The target is a winged helix-turn-helix transcriptional regulator from Aureivirga: MKITIPQKDATNDQPLLALFDILGQNWSLRIIWSLKDGPCKFRELLYRCGTSSPTTLNKRIKELKNLHLLELSKDGYILTPLGLSLCTQLNLLKPWTKEWARKFPS

The starting design is an 89-residue minibinder: SALEQAEKNYAEAQKIENPEEKAQFLVGVADFVILKFRAAGLHKTKRGRRIIRRVIRLIDEAIKQLPPDSEEAEDLREVKKMLEELLAQ

This is the structural model for those sequences.
């Protein structure tokens, strides 16, 4: 596994940088965002993430599960409470992205 | 290539211990094979047909690990039928 794990007693930015490493992996953000409104089965995540690689998607799901951000339920993959809390924080970027988009005509 | 990716998917499926996770993944693997192999005619090649049969076998083993009336087992039986139809083409 190449994903950096956050350290519980870190005295610097290590946990934040660990998060950047997680979010920088292919499909990690797309998986998290796809699950914000409820469970998704694996085949739907393949579609929503736009990947043609089941193995790559599964590795990302396994990594996010091992990092306590998602789990498998009877209705498909879902965000844990921690994963949902992260997604809530990411949603705060929306006003910023709207202003950013104004820099790009049509 | 699609053949190499399918072999990688097969190998990854064998590493999955949780039956429900394996079922979820195998449905995705079957979808990949049906889409990519049909598009490229690989279901008519010796290598492609061998891969399809291996995926079907792994699906059969996965079904044995699930409650027979589960949604996961039904999904696996559905994609198994589609793979068998692909072999018949």
């Amino acid at each position: 596994m190449k994903i950096t794990i956050p350290q519980k007693d870190a005295t610097n930015d290590q946990p934040l940088l660990a998060l950047f490493d997680i979010l920088g992996q292919n499909w990690s953000l797309r998986i998290i965002w796809s699950l914000k409104d409820g469970p998704c089965k694996f085949r739907e995540l393949l579609y929503r993430c736009g990947t043609s690689s089941p193995t790559t998607l599964n590795k990302r799901i396994k990594e996010l599960k091992n990092l306590h951000l998602l789990e498998l339920s009877k209705d498909g993959y879902i965000l844990t409470p921690l994963g949902l809390s992260l997604c809530t924080q990411l949603n705060l970027l929306k006003p910023w992205t709207k202003e950013w988009a104004r820099k790009f005509p049509s | 290539s699609a053949l190499e990716q399918a072999e990688k998917n097969y190998a990854e499926a064998q590493k999955i211990e949780n039956p429900e996770e394996k079922a979820q993944f195998l449905v995705g693997v079957a979808d990949f094979v049906i889409l990519k192999f049909r598009a490229a005619g690989l279901h008519k090649t010796k290598r492609g047909r061998r891969i399809i049969r291996r995926v079907i076998r792994l699906i059969d083993e996965a079904i044995k690990q699930l409650p027979p009336d589960s949604e996961e087992a039904e999904d696996l039986r559905e994609v198994k039928k589609m793979l068998e139809e692909l072999l018949a083409q």

The site on the target takes in helical residues F42, R43, L46, P54, T55, N58 and K65, strand residues L72 and Y77, and loop residues including K41, S52, S53 and K74. All effects on binding described here are estimated from computed structures, and none has been tested in the lab.

The binder's second helix supplies much of the starting interface, through E21, Q24, F25, V27, D31 and F32. Its first helix lies against target P54 and T55, while its fourth offers E71 and D75 as salt-bridge partners for target K41. Each variant is built on the current lead, the best design up to that point.

## Variant 1: F25Y

Once F25Y is made, the binder is predicted to grip the target far more loosely than the starting design does. Binder F25 nestles against target F42, P54, T55 and N58. Tyrosine keeps those neighbors and adds a hydrogen bond to T55, but binder N9 loses its bond to the T55 backbone, and binder Q24 and F32 lose some packing. Accommodating the hydroxyl seems to disturb the surrounding fit.

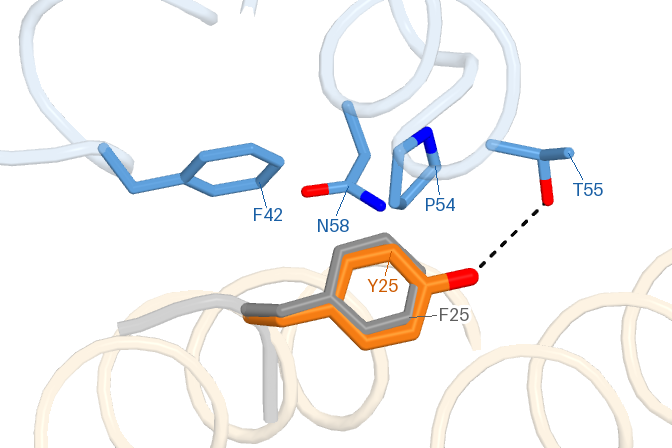
F25Y, with the old side chain in gray, the new one in orange and target F42, P54, T55 and N58 in blue. These views use one predicted model apiece and draw its polar contacts as dashes; the text goes by what most predictions agree on, which may be fewer bonds.

## Variant 2: F25L

When F25L is modeled, the complex is destabilized. The smaller leucine no longer reaches target T55, and the binder shifts, rearranging its hydrogen bonds and breaking the salt bridge from its E21 to target K65. Together with tyrosine, this suggests a patch suited to a plain aromatic ring, so F25 stays.

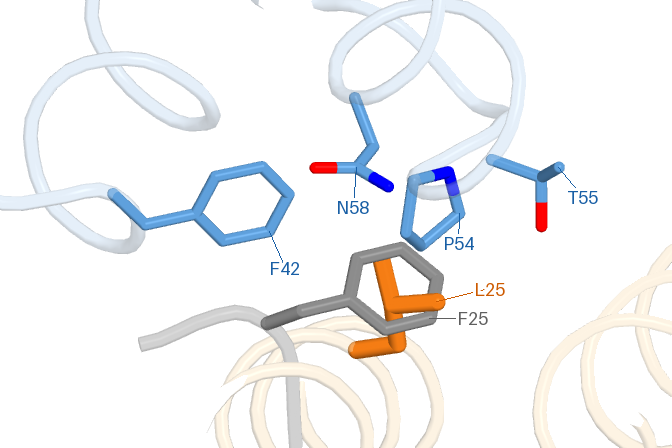
F25L beside target F42, P54, T55 and N58.

## Variant 3: L35Q

What L35Q does, basically, is boost predicted binding. Neither residue at this second-helix position makes steady contact with the target, so the interface offers no explanation. A polar side chain may simply suit this part of the binder better. L35Q is carried forward.

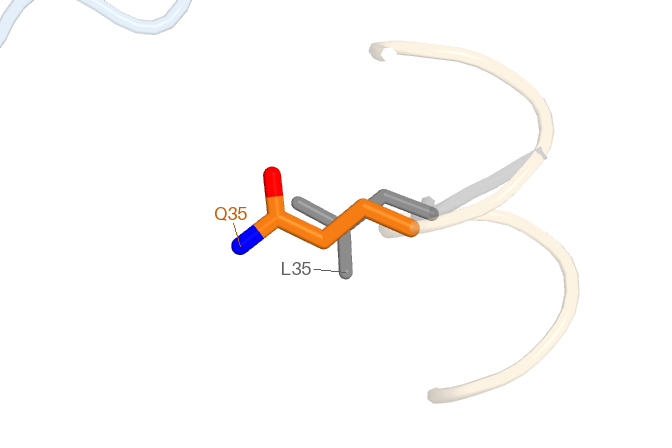
L35Q, with no target residue near enough to show.

## Variant 4: E72D

For the E72D variant, the computed verdict is an improved binder. Binder E72, on the fourth helix, only grazes target K74, and the shorter aspartate has no steady partner. Binder K8 also stops packing against target T55. These contacts don't account for the gain, but E72D joins L35Q in the current lead.

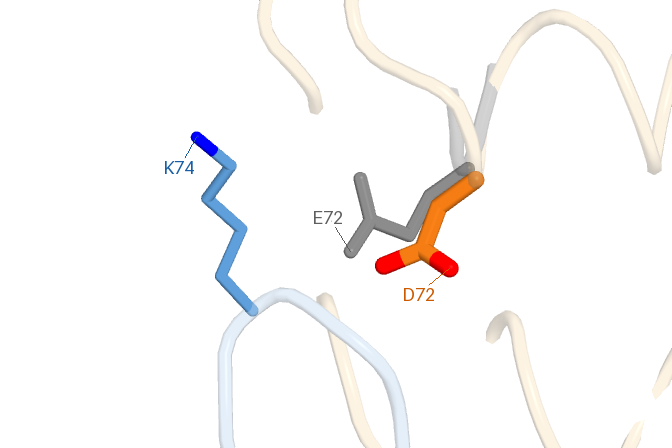
E72D near target K74.

## Variant 5: Q24W

With Q24W in place, the binder is expected to hold on far more loosely than the current lead. Binder Q24 rests against target K41 and L72 and hydrogen-bonds to the backbone of target F42. Tryptophan reaches further, to target G76 and Y77, but gives up that bond, and binder D75 loses its salt bridge to target K41. New contacts from binder E12 and E21 apparently cannot compensate.

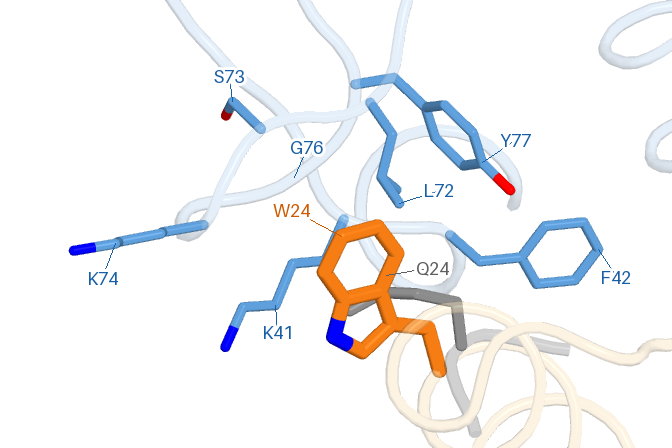
Q24W among target K41, F42, L72, G76 and Y77.

## Variant 6: D31E

Modeling D31E gives a less stable complex. Binder D31 forms a salt bridge with target R43, and glutamate keeps it while adding some packing against the arginine. The contacts alone don't explain the setback, though a longer, more flexible side chain may cost more to hold in position.

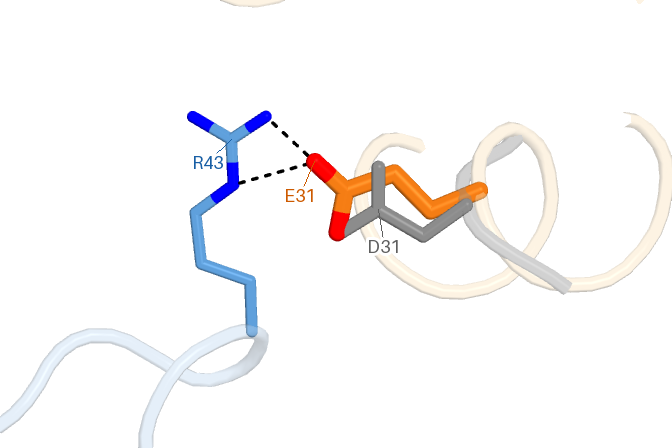
D31E next to target R43.

## Variant 7: E21L

The effect of E21L is to reduce predicted binding sharply. Binder E21 pairs with the positive charge of target K65 and leans on target L72. Leucine cannot form that salt bridge, a plausible cause, but the variant has no reliable placement on the target, so its contacts are unknown.

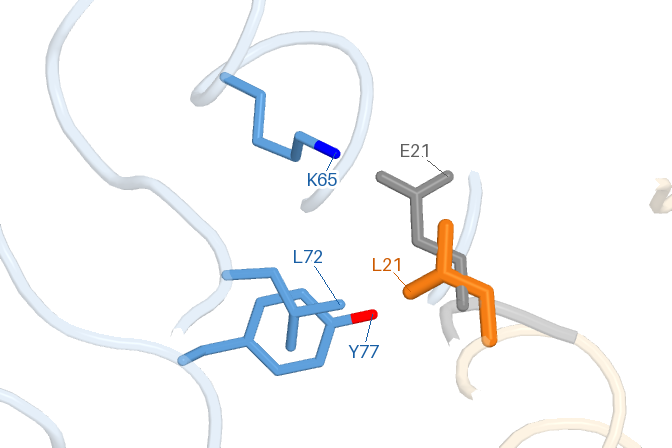
E21L with target K65, L72 and Y77.

## Variant 8: E21W

The predicted verdict on E21W is a severely impaired binder. Here too, the modeled arrangement is too uncertain to read. Since hydrophobic residues of quite different sizes both fare badly, the negative charge facing target K65 is probably what matters here.

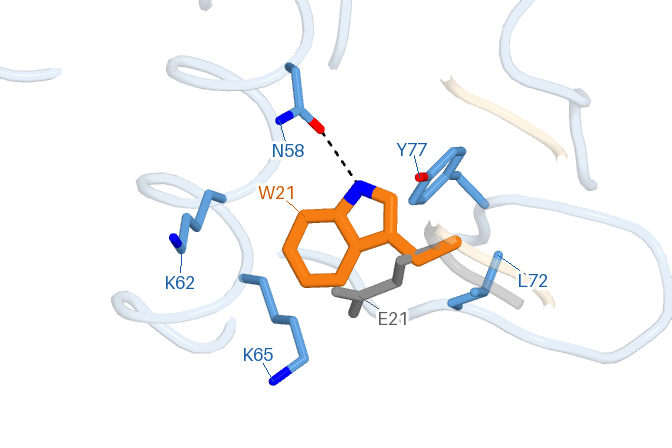
E21W with target N58, K62, K65, L72 and Y77.

## Variant 9: N9Q

Once N9Q is made, the modeled grip is far looser than the current lead's. Binder N9, on the first helix, sits against target P54 and hydrogen-bonds to target T55. Glutamine, one methylene longer, keeps the packing but loses the bond. Binder E12 also leaves T55, and target K41 trades binder D75 for binder D72. The amide's reach appears to be important.

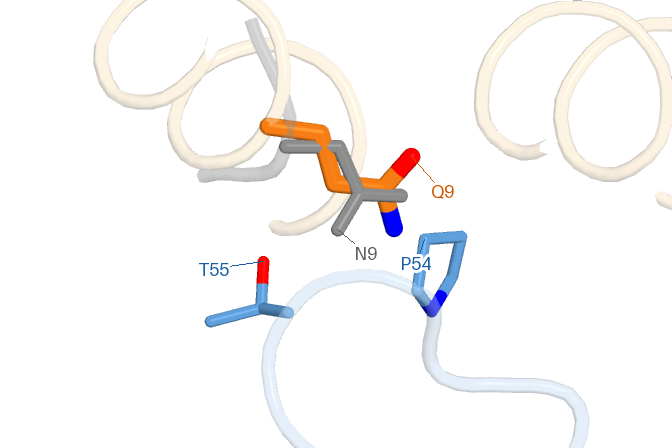
N9Q beside target P54 and T55.

## Variant 10: Q24E

When Q24E is modeled, the complex loses stability. Glutamate preserves the bond to the target F42 backbone and gains a salt bridge to target K41, but binder D75 loses its own bridge to that lysine. With acidic partners already around K41, another may merely compete with them.

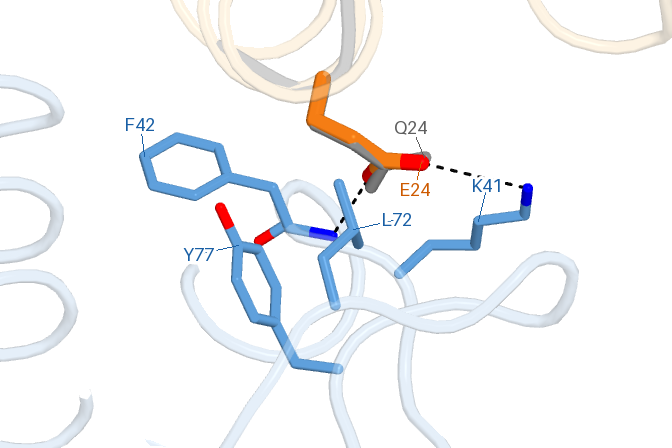
Q24E among target K41, F42, L72 and Y77.

## Variant 11: Q24K

What Q24K does is cut predicted binding steeply. No dependable bound arrangement emerges, so the reason has to be inferred. Lysine would bring a positive charge close to target K41 and is unlikely to reproduce glutamine's bond to the target F42 backbone.

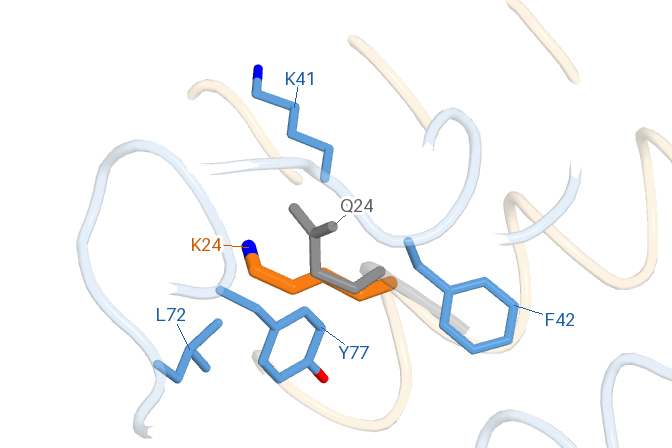
Q24K with target K41, F42, L72 and Y77.

## Variant 12: K8A

For K8A, the computed verdict is a roughly equivalent binder. In the current lead, binder K8 only brushes target T55 from the first helix, and alanine does the same. The long side chain seems to contribute little, and with no clear gain the current lead keeps it.

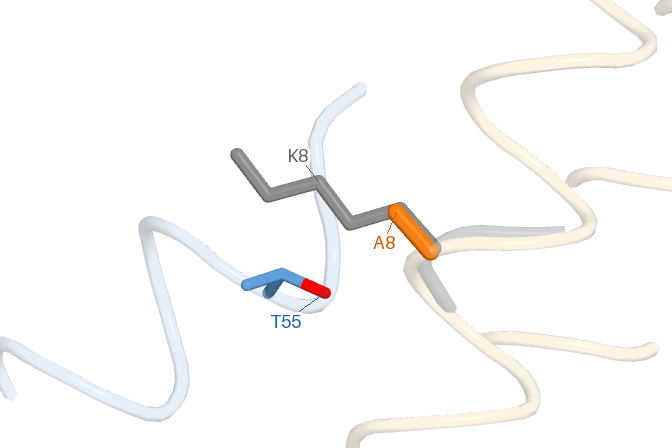
K8A near target T55.

## Variant 13: E12L

After E12L, the binder is predicted to grip far more loosely than the current lead. Binder E12, on the first helix, lies against target T55, while leucine touches both T55 and N58. That added contact doesn't explain the drop. One possibility is that a greasy side chain covers these polar groups without offering them hydrogen bonds.

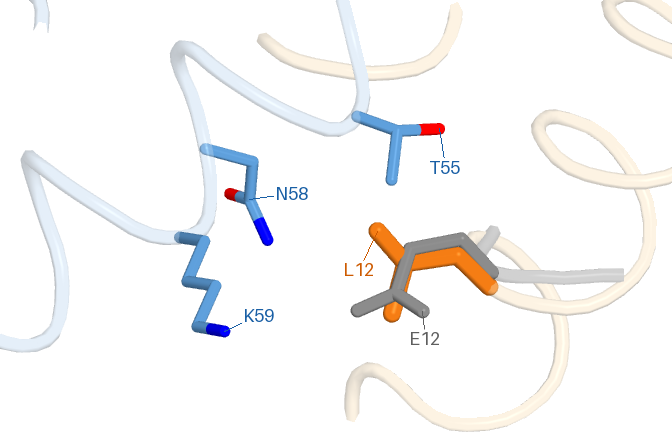
E12L beside target T55, N58 and K59.

## Variant 14: Q5E

When Q5E is modeled, the complex is stabilized. Binder Q5, early in the first helix, hardly reaches target S53. Glutamate settles against target S53 and P54 and hydrogen-bonds to S53 and the T55 backbone. A target helix begins here, and the exposed backbone NH groups at such a start are natural partners for a carboxylate, which likely explains the gain. Q5E joins L35Q/E72D in the current lead.

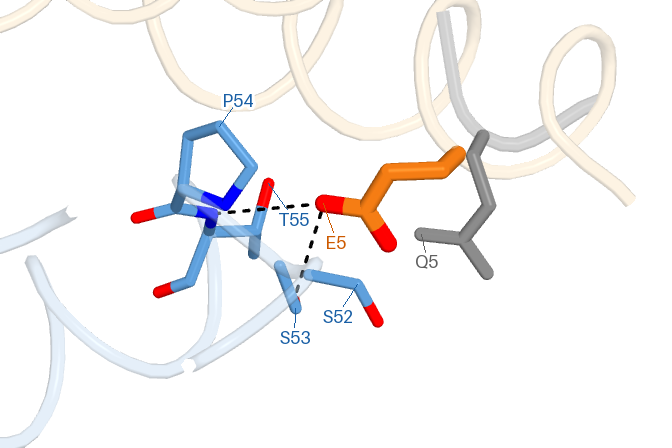
Q5E beside target S52, S53, P54 and T55.

## Variant 15: I16L

I16L essentially leaves predicted binding as it was. Binder I16 sits in a loop and skims target N58, and leucine makes similarly light contact with target N58 and K62. This peripheral spot seems indifferent to the change in branching, and I16 stays.

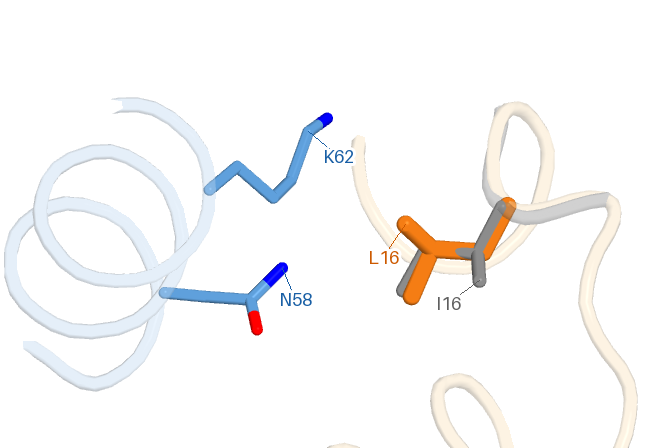
I16L near target N58 and K62.

## Variant 16: F32R

The modeled verdict on F32R is an impaired binder. Binder F32 presses against target S52 and P54. Arginine keeps P54, reaches target L46 and bonds to the S52 backbone, but binder E5 loses its hydrogen bonds and its packing on P54. Despite gains at binder N9 and V29, unsettling E5 looks like a poor trade.

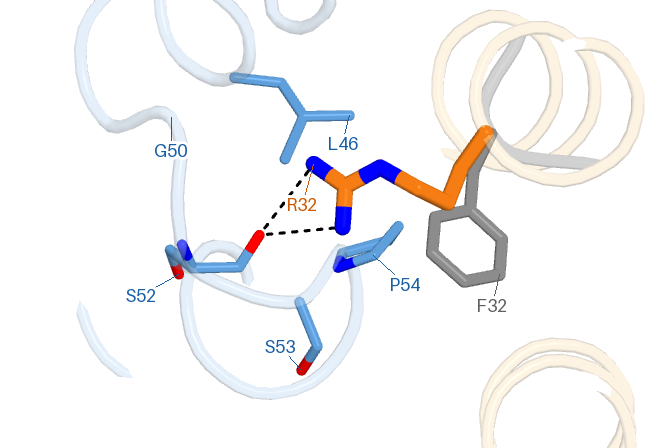
F32R among target L46, G50, S52, S53 and P54.

## Variant 17: Q24W alongside E5

Once Q24W is made in the design carrying E5, the expected grip is about as tight as the current lead's. Tryptophan again swaps the target F42 backbone bond for contact with target G76 and Y77. Binder K8 and E21 gain contacts, while binder E12, F25 and F32 lose some. This time the bridge from binder D75 to target K41 survives, which, along with the anchoring by E5, may explain the milder outcome. Q24 stays.

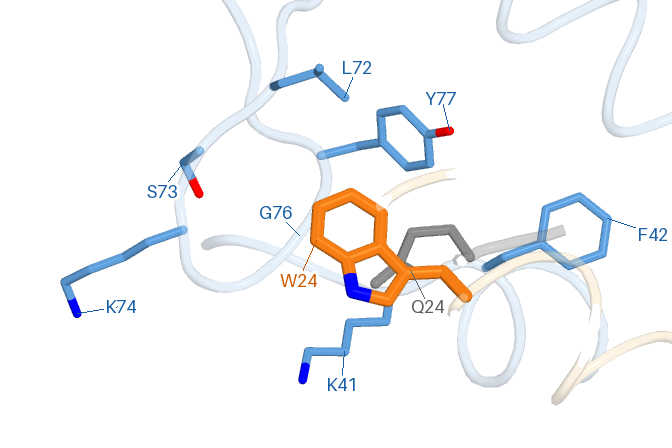
Q24W with target K41, F42, L72, G76 and Y77.

## Variant 18: E5L

Modeling E5L destabilizes the complex. Leucine loses glutamate's hold on target S53, P54 and T55 and finds no steady partner, although binder N9 and Q24 each gain some contact. As with glutamine, the comparison suggests that the carboxylate is what makes this position useful.

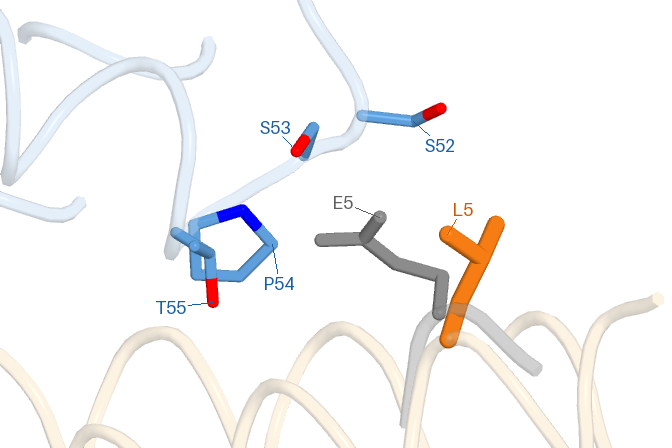
E5L near target S52, S53, P54 and T55.

## The resulting design

The best design overall is Q5E/L35Q/E72D, with a confidently modeled interface and far better predicted binding than the start: SALEEAEKNYAEAQKIENPEEKAQFLVGVADFVIQKFRAAGLHKTKRGRRIIRRVIRLIDEAIKQLPPDSEDAEDLREVKKMLEELLAQ

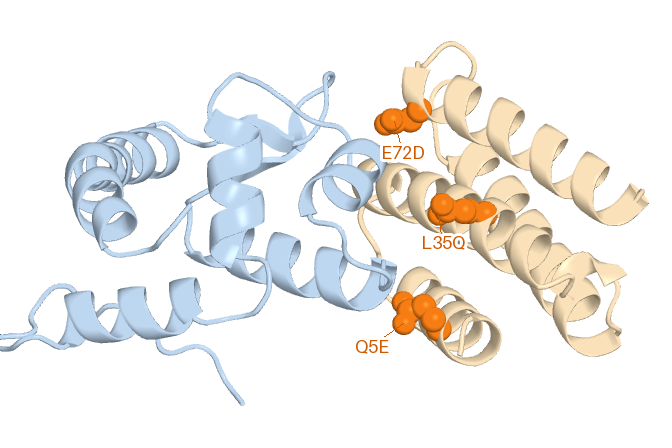
The final complex, with the target in pale blue, the binder in pale orange and the Q5E/L35Q/E72D side chains as orange spheres.

## What this target wants

The predictions favor phenylalanines at binder positions 25 and 32, both against target P54, with closely fitted polar residues around them. On the first helix, that means glutamate at 5 for target S53 and the T55 backbone, asparagine at 9 to bond with T55, and glutamate over leucine at 12. On the second, glutamine at 24 reaches the target F42 backbone. Either charge does worse there, and tryptophan at best breaks even.

The target's positive residues are best met by acids: binder E21 for target K65, the short binder D31 for target R43, and binder E71 and D75 for target K41. Binder Q35 and D72 are also favored, for reasons the contacts leave open, while positions 8 and 16 tolerate the changes tried.

The models argue against resizing binder F25, lengthening N9 or D31, putting arginine at 32, or replacing the glutamates at 5, 12 and 21 with hydrophobic residues. Several changes add a local contact yet weaken predicted binding, so any new interaction has to be weighed against what it disturbs elsewhere.